# Side-chain substitutions in a minibinder against a Paenibacillus guanylyltransferase

The target was a probable molybdenum cofactor guanylyltransferase from Paenibacillus, or possibly one domain of that protein. The site comprised a β-strand and the loop following it, flanked by helices bearing both hydrophobic and charged residues.

Target sequence: MLTGAILAGGQSRRMGGRHKGLLPFVNESIVERQIRTMKQLCAEVILVTNDPRSFLPILGSSIRIITDYIPGKGPLSGMHAALTLATHSDIWVVGCDMPLISSTVAEQLWKVKRERRSAAAIPSAAGKLHPLHGVYDKRSAGEIEKLLDIKEYRVMTFLNRICYYGVDTQQLEQTDEQLSCVTNVNTPEEYERILSLYDAASASQT

Starting minibinder, 73 residues: GDRDRDRDKKFEKKLKYAKRVLENWAETLVDLLKEAAKKAKKSSKKSYEEYAEEYIKIFKKNFGDNLTYLLKQ

Predicted complex (target, then binder):
């Protein structure tokens, strides 16, 4: 069984702004889309945030919502919370700014992790590792905790302390390369470009 | 000695973190009760008490996970 984890930690948006994960994507928020996608493969979904007020009214009956242990210090704190509290030994971890996450890719990462007996399987695209969208072993929470104790917050430092396997996701997806599962949305322009490409790709598959 | 001093610093960090978590979730509970009141004003089907009970169940479920995480630190 697999646990899905969405890292929505760091900075909350208040009255003058919206949390990135609550930005609309088609007919739902990014986070709602991620949860729907994760439920195709995962037995449970955890959302890690330091702003539970934004998520509990919408999501609190359907998923587990956890407060970030060290907010504002990058993804390791949220990963530690998710790995520590996950029910299952394998955890698919994504950022809340990734609208195109793929349960098909996650399933292959999960198979590779089990076959290689690694502590993680991490997508690689165009020669670059993407730690967010990886499948991690729950037992790695201890290594994260050691790094957090010394105020080391870099994900690559954590990866260098575990046995991980890089998986070429370009071969796994075999779709329009501009619609990658590891694509982040950081600006309104990126959002509209990706939405336009997504709409065009969906229309061509009719 | 140094071990006792390091242990005391770790305990103080845990207490500071616990206080932040409790404050955050106390504010969250207040916001959920405000949301229940807003929904009751817009609905003829459910009272404030009925909406508040729903949100308190959601709060208890999720706050329990946060207490469990705090204890595992």
């Amino acid at each position: 069984m697999l646990t899905g984890a969405i890292l929505a930690g760091g900075q909350s948006r208040r009255m003058g702004g919206r949390h990135k994960g609550l930005l609309p994507f088609v007919n739902e928020s990014i986070v709602e889309r991620q949860i729907r996608t994760m439920k195709q493969l995962c037995a449970e979904v955890i959302l890690v945030t330091n702003d539970p007020r934004s998520f509990l009214p919408i999501l609190g009956s359907s998923i587990r919502i956890i407060t970030d242990y060290i907010p504002g210090k990058g993804p390791l704190s949220g990963m530690h919370a998710a790995l520590t509290l996950a029910t299952h030994s394998d955890i698919w971890v994504v950022g809340c700014d990734m609208p195109l996450i793929s349960s098909t890719v996650a399933e292959q990462l999960w198979k590779v992790k089990r076959e290689r007996r690694s502590a993680a399987a991490i997508p690689s695209a165009a020669g670059k590792l993407h730690p967010l969208h990886g499948v991690y072993d729950k037992r790695s929470a201890g290594e994260i905790e050691k790094l957090l104790d010394i105020k080391e917050y870099r994900v690559m430092t954590f990866l260098n302390r575990i046995c991980y396997y890089g998986v070429d996701t370009q071969q796994l997806e075999q779709t329009d390369e501009q619609l990658s599962c590891v694509t982040n949305v950081n600006t309104p322009e990126e959002y509209e470009r990706i939405l336009s490409l997504y709409d065009a790709a969906s229309a061509s598959q009719t | 000695g140094d071990r006792d001093r390091d242990r005391d610093k770790k305990f103080e960090k845990k207490l500071k973190y616990a206080k932040r978590v409790l404050e955050n979730w106390a504010e969250t509970l207040v916001d959920l009760l405000k949301e229940a009141a807003k929904k009751a004003k817009k609905s003829s089907k459910k009272s404030y008490e009925e909406y508040a009970e729903e949100y308190i169940k959601i709060f208890k479920k999720n706050f329990g996970d946060n207490l469990t995480y705090l204890l595992k630190q």

The binder met this surface with two helices. The first lay against target P52, R53 and L56, while the second hydrogen-bonded to the strand at target I65 and T67 and reached the helix carrying target H80, A81, T84 and L85.

All structures and outcomes were computed, so each verdict reflects a prediction and not an experiment. Each variant carried one binder substitution and was compared with the running best, initially the starting design.

## Y69L

Y69L, in the second helix, was expected to reduce affinity and was not kept. Binder Y69 had rested against target Y69, H80, A81, T84 and L85, hydrogen-bonding to H80 and the backbone of A81. Leucine retained only L85, and binder T68 lost its own contact with that residue. The shorter, branched side chain apparently could not span the surface covered by the ring.

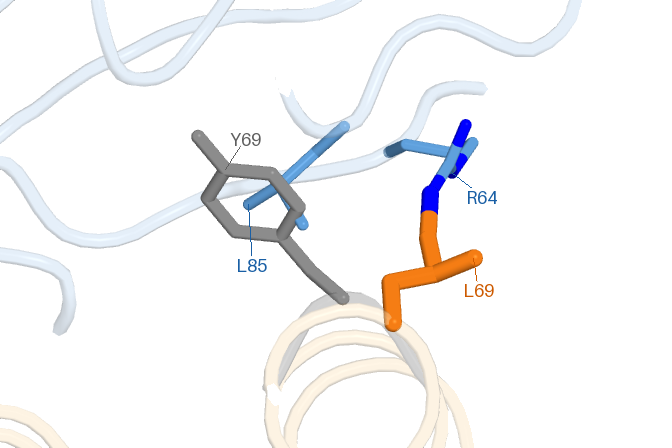
Y69L near target R64 and L85, with the old binder laid onto the new pose, the old side chain in gray, the new one in orange and target residues in blue. These views use one predicted model apiece and draw its polar contacts as dashes; a bond that most other predictions lack is treated as absent in the text.

## V21L

V21L, in the first helix, gave a predicted gain and became the running best. Valine had made no consistent contact with the target, whereas leucine reached target T67. Its extra carbon probably closed a small gap beside the strand. The gain came despite the loss of a hydrogen bond between binder N66 and the side chain of the same threonine.

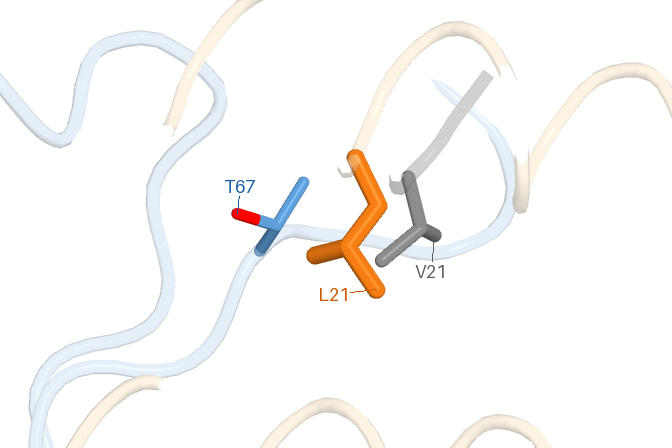
V21L beside target T67.

## R20Y

R20Y left predicted affinity about the same and was set aside. In the first helix, arginine had hydrogen-bonded to target N50 and the backbone of D68 and Y69 while leaning on P71. Tyrosine preserved the N50 and P71 interactions but exchanged the backbone bonds for packing against target T67. Elsewhere, binder K13 gained a salt bridge to target D149, and the gains and losses may have balanced.

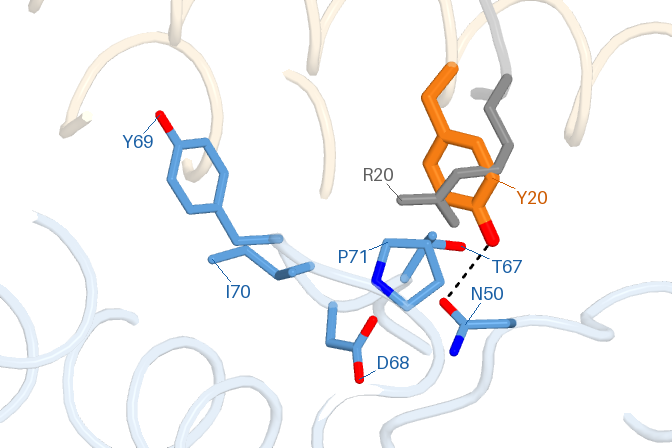
R20Y among target N50, T67, D68, Y69, I70 and P71.

## F59Y

The predicted effect of F59Y was neutral, and phenylalanine was retained. Either ring at this second-helix position only grazed target L56, and the added hydroxyl found no partner on the target. A salt bridge appeared between binder K10 and target E145 without evident benefit.

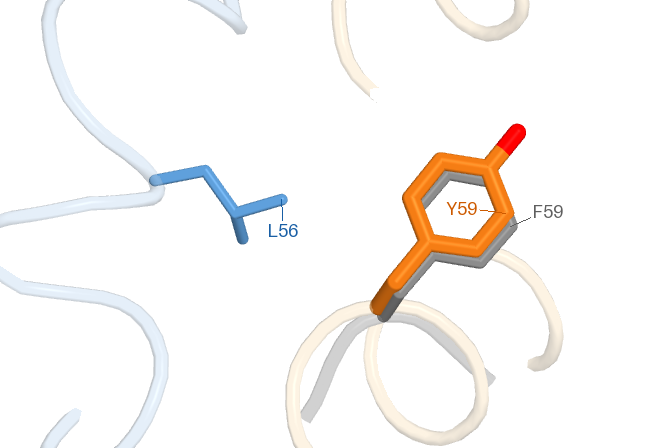
F59Y near target L56.

## Y69F

By the model, Y69F was about as likely to bind as the running best, which stayed in place. Phenylalanine gave up the hydrogen bonds to target H80 and A81, but kept all of tyrosine's packing partners and added target I66. Set against the leucine result, this suggested that the broad aromatic ring mattered more than its hydroxyl.

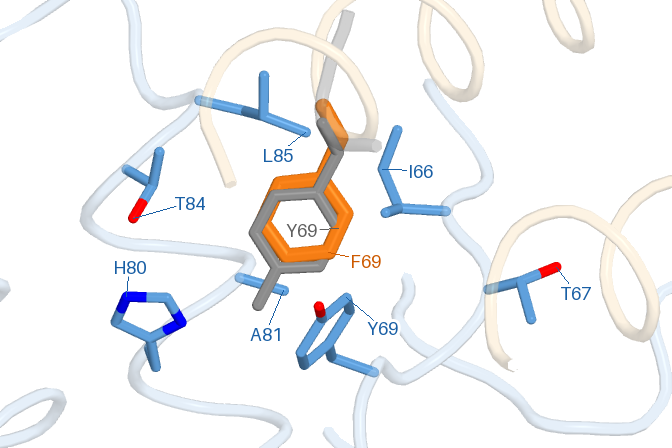
Binder Y69F among target I66, T67, Y69, H80, A81, T84 and L85.

## K72R

K72R brought no clear change in predicted affinity and was not adopted. At the end of the second helix, lysine had touched target T84. Arginine also reached target L85 and hydrogen-bonded to the T84 backbone, but placed its positive charge near target K138. Repulsion may have cancelled the value of the added contacts.

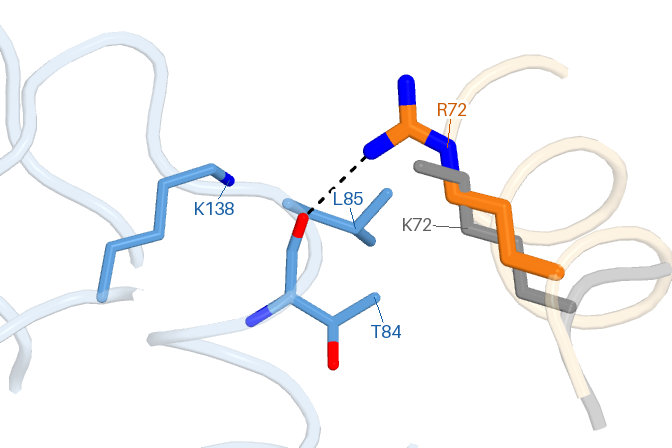
K72R with target T84, L85 and K138.

## D65F

D65F was expected neither to enhance nor to reduce affinity, so aspartate remained. This second-helix residue had formed a salt bridge with target R64 and touched I66, and phenylalanine packed against both. An aromatic ring can lie favorably along an arginine, so packing plausibly compensated for the lost charge pair.

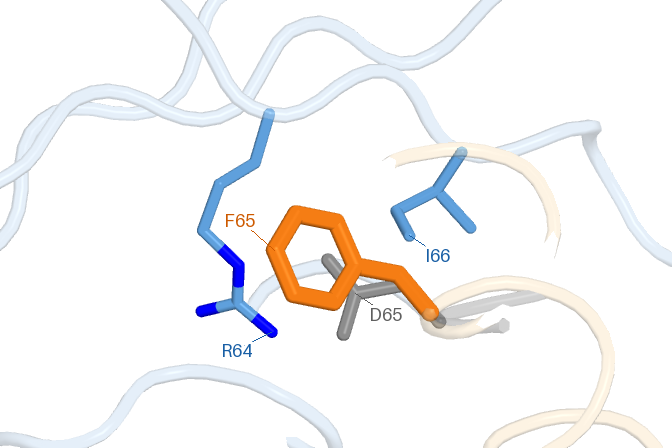
D65F beside target R64 and I66.

## Y69L in the V21L background

Applied to the design carrying V21L, Y69L was expected to give a weaker binder and was again discarded. Leucine lost all of the tyrosine's contacts and touched only target T87. The binder also shifted on the target, separating binder Y17 from target T67 and breaking the bond from binder R20 to the target D68 backbone. The ring may therefore have helped to seat the whole binder.

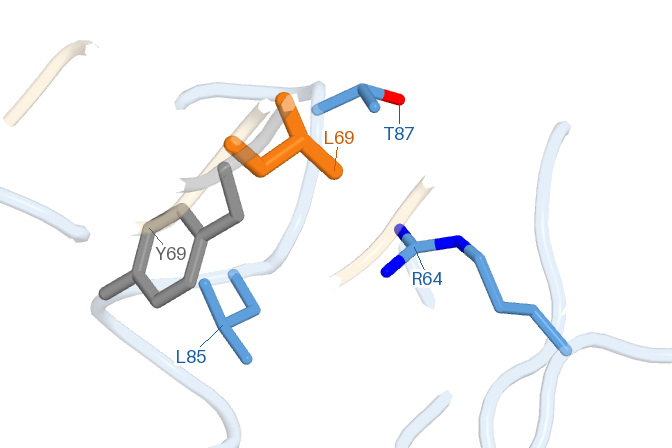
Y69L near target R64, L85 and T87, with the old binder superimposed on the new pose.

## L21D

L21D produced a predicted loss, and leucine stayed. Aspartate still touched target T67 and even added a hydrogen bond to it, but the binder moved, and its Y17 and R20 lost their bonds to the backbone of target T67 and D68, respectively. New salt bridges from binder K13 to target E145 and D149 did not make up the difference. Stripping water from a carboxylate is costly, which may explain why a nonpolar residue suited this position better.

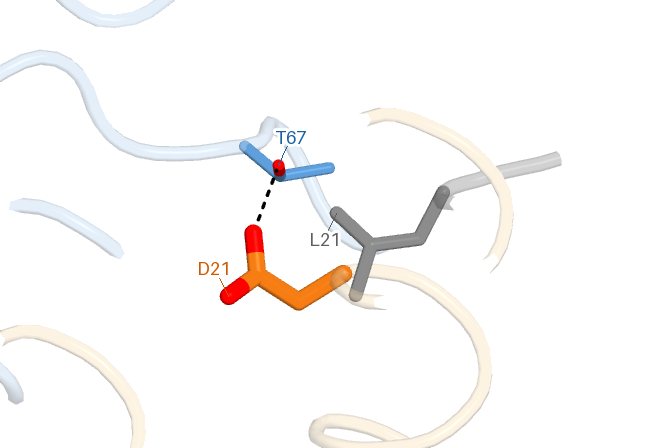
L21D beside target T67.

## D31Y

Predicted affinity was essentially unchanged by D31Y, which was not carried forward. The first-helix aspartate had formed a salt bridge with target R53, whereas tyrosine lay against R53 and P57. As at binder position 65, aromatic packing appeared able to stand in for a charge pair without improving on it.

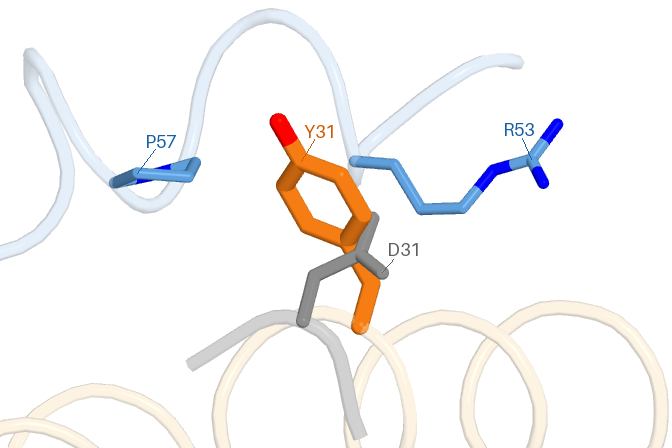
D31Y with target R53 and P57.

## Q73L

Q73L, at the binder's C-terminus, was expected to enhance affinity and joined V21L in the running best. Both glutamine and leucine lay against target Y69, but a nonpolar side chain was plausibly the better partner for that ring. Elsewhere, binder K10 paired with target E145, binder N66 regained its bond to the target T67 side chain, and binder Y69 reached target I66. Equivalent contacts had appeared with the neutral Y69F, however, so they did not by themselves explain the gain.

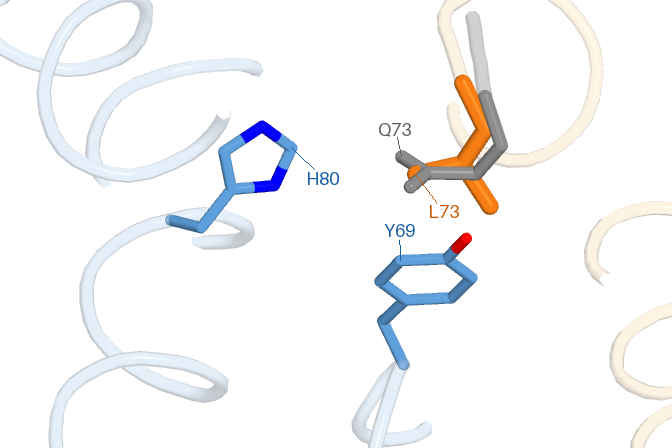
Q73L near target Y69 and H80.

## Y17F

Y17F made no appreciable difference to predicted binding and was not kept. In the first helix, tyrosine had packed against target T67, D68 and Y69 and hydrogen-bonded to the T67 backbone. Phenylalanine lost that bond and the D68 contact while preserving the remaining packing. Here too, the hydroxyl seemed dispensable.

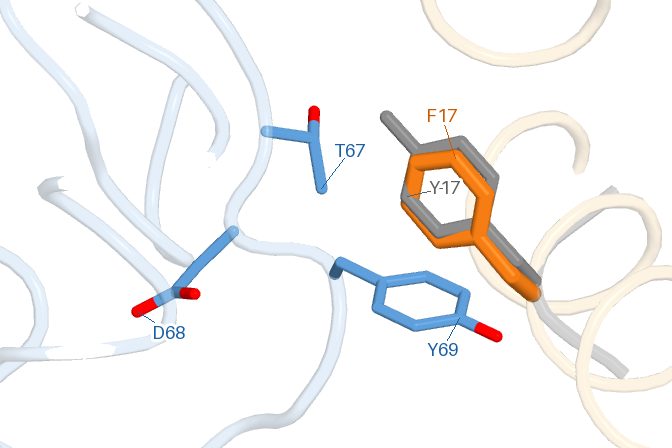
Y17F beside target T67, D68 and Y69.

## T28Q

T28Q was far less likely to bind, by the model, and was rejected. Threonine had sat in the first helix against target R53 and L56. Glutamine kept both and added target P52, but binder I58 lost target L56, binder Y69 lost target I66, and the salt bridge from binder K10 disappeared. The longer polar side chain may have crowded a closely fitted region, although the contacts did not fully account for so large a loss.

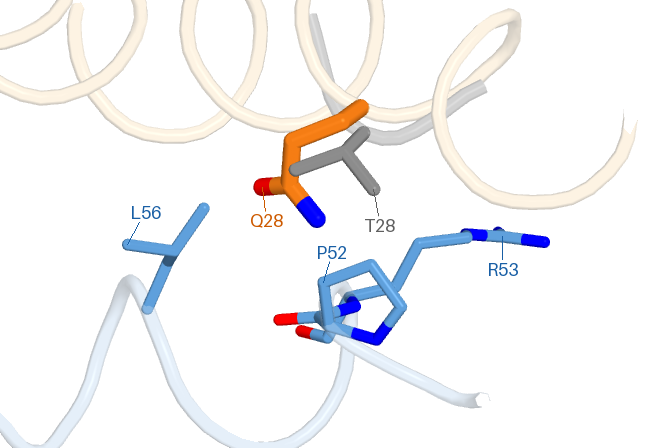
T28Q among target P52, R53 and L56.

## N24Q

N24Q was predicted to bind about as well as the running best and did not replace it. Like asparagine at this first-helix position, glutamine hydrogen-bonded to the target N50 backbone and touched P52. It added a bond to the target T67 side chain as binder N66 lost its own, so the threonine seemed merely to have changed partners.

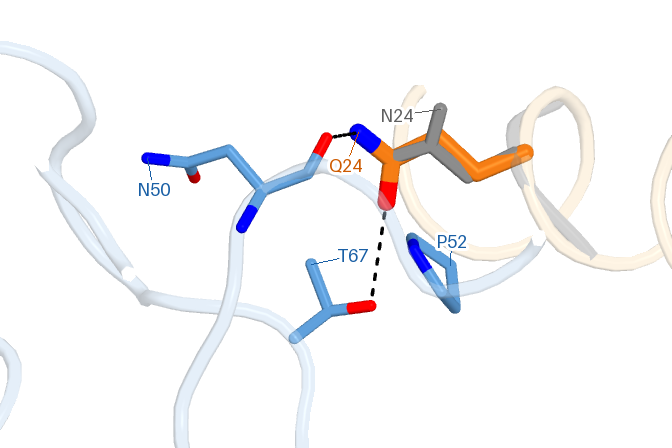
N24Q with target N50, P52 and T67.

## N66Q

The predicted effect of N66Q was strongly negative, and asparagine was retained. From the second helix, it had hydrogen-bonded to the strand backbone at target I65 and T67. Glutamine kept the bonds to T67 and the packing against I66, and reached target L85, but lost the I65 bond. Binder Y17 also came away from target T67. Backbone groups have little freedom to adjust, so the extra methylene probably put the amide out of register with the strand.

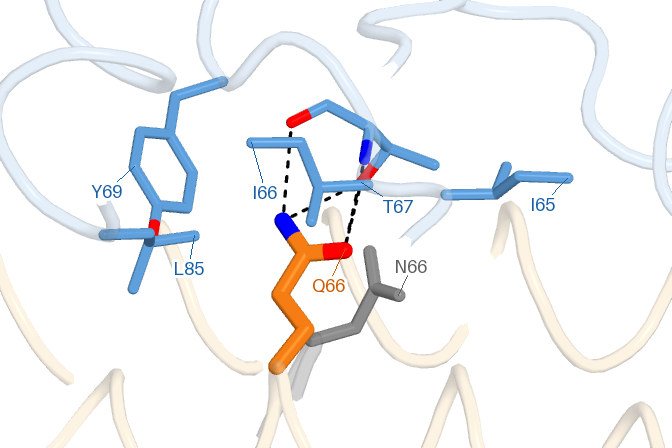
N66Q among target I65, I66, T67, Y69 and L85.

## D31E

D31E was neutral for predicted affinity and was not adopted. Glutamate preserved the negative charge but packed against target R53 without aspartate's salt bridge. Together with D31Y, this suggested that the design depended little on that charge pair.

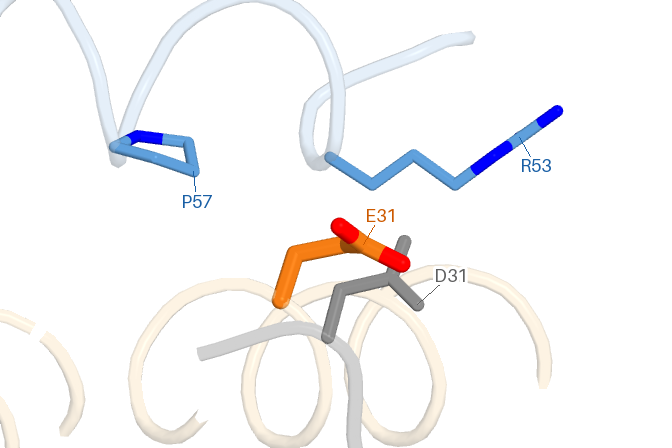
D31E near target R53 and P57.

## The final design: V21L+Q73L

The best design overall carried V21L+Q73L. It was expected to be a much stronger binder than the starting design, and its interface was predicted with confidence.

Final sequence: GDRDRDRDKKFEKKLKYAKRLLENWAETLVDLLKEAAKKAKKSSKKSYEEYAEEYIKIFKKNFGDNLTYLLKL

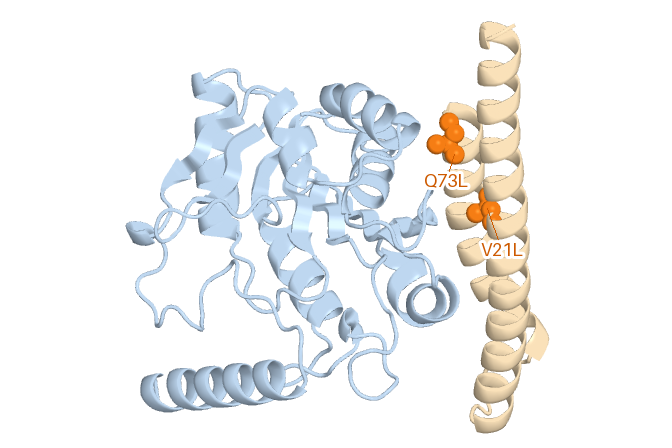
The final complex, with the target in pale blue, the binder in pale orange and the side chains changed by V21L+Q73L as orange spheres.

## What the predictions favored at this site

The predictions favored a binder that matched the target strand with precisely placed hydrogen bonds and surrounded them with nonpolar packing. Binder position 66 called for asparagine against the backbone of target I65 and T67, and position 28 for a compact residue, threonine, beside target R53 and L56. Binder position 69 favored an aromatic ring, either tyrosine or phenylalanine, across target H80, A81, T84 and L85. Leucine was the best residue tried at binder position 21, against target T67, and at position 73, against target Y69. Binder W25, I58 and N62 also gathered around target L56, but their contribution was not tested.

Binder positions 17, 20, 24, 31, 59, 65 and 72 tolerated the substitutions tried, and additional hydrogen bonds or salt bridges were no reliable sign of a predicted gain. The changes to avoid, by the model, were replacing the ring at binder position 69 with leucine, placing aspartate at position 21, and lengthening residue 28 or 66 to glutamine.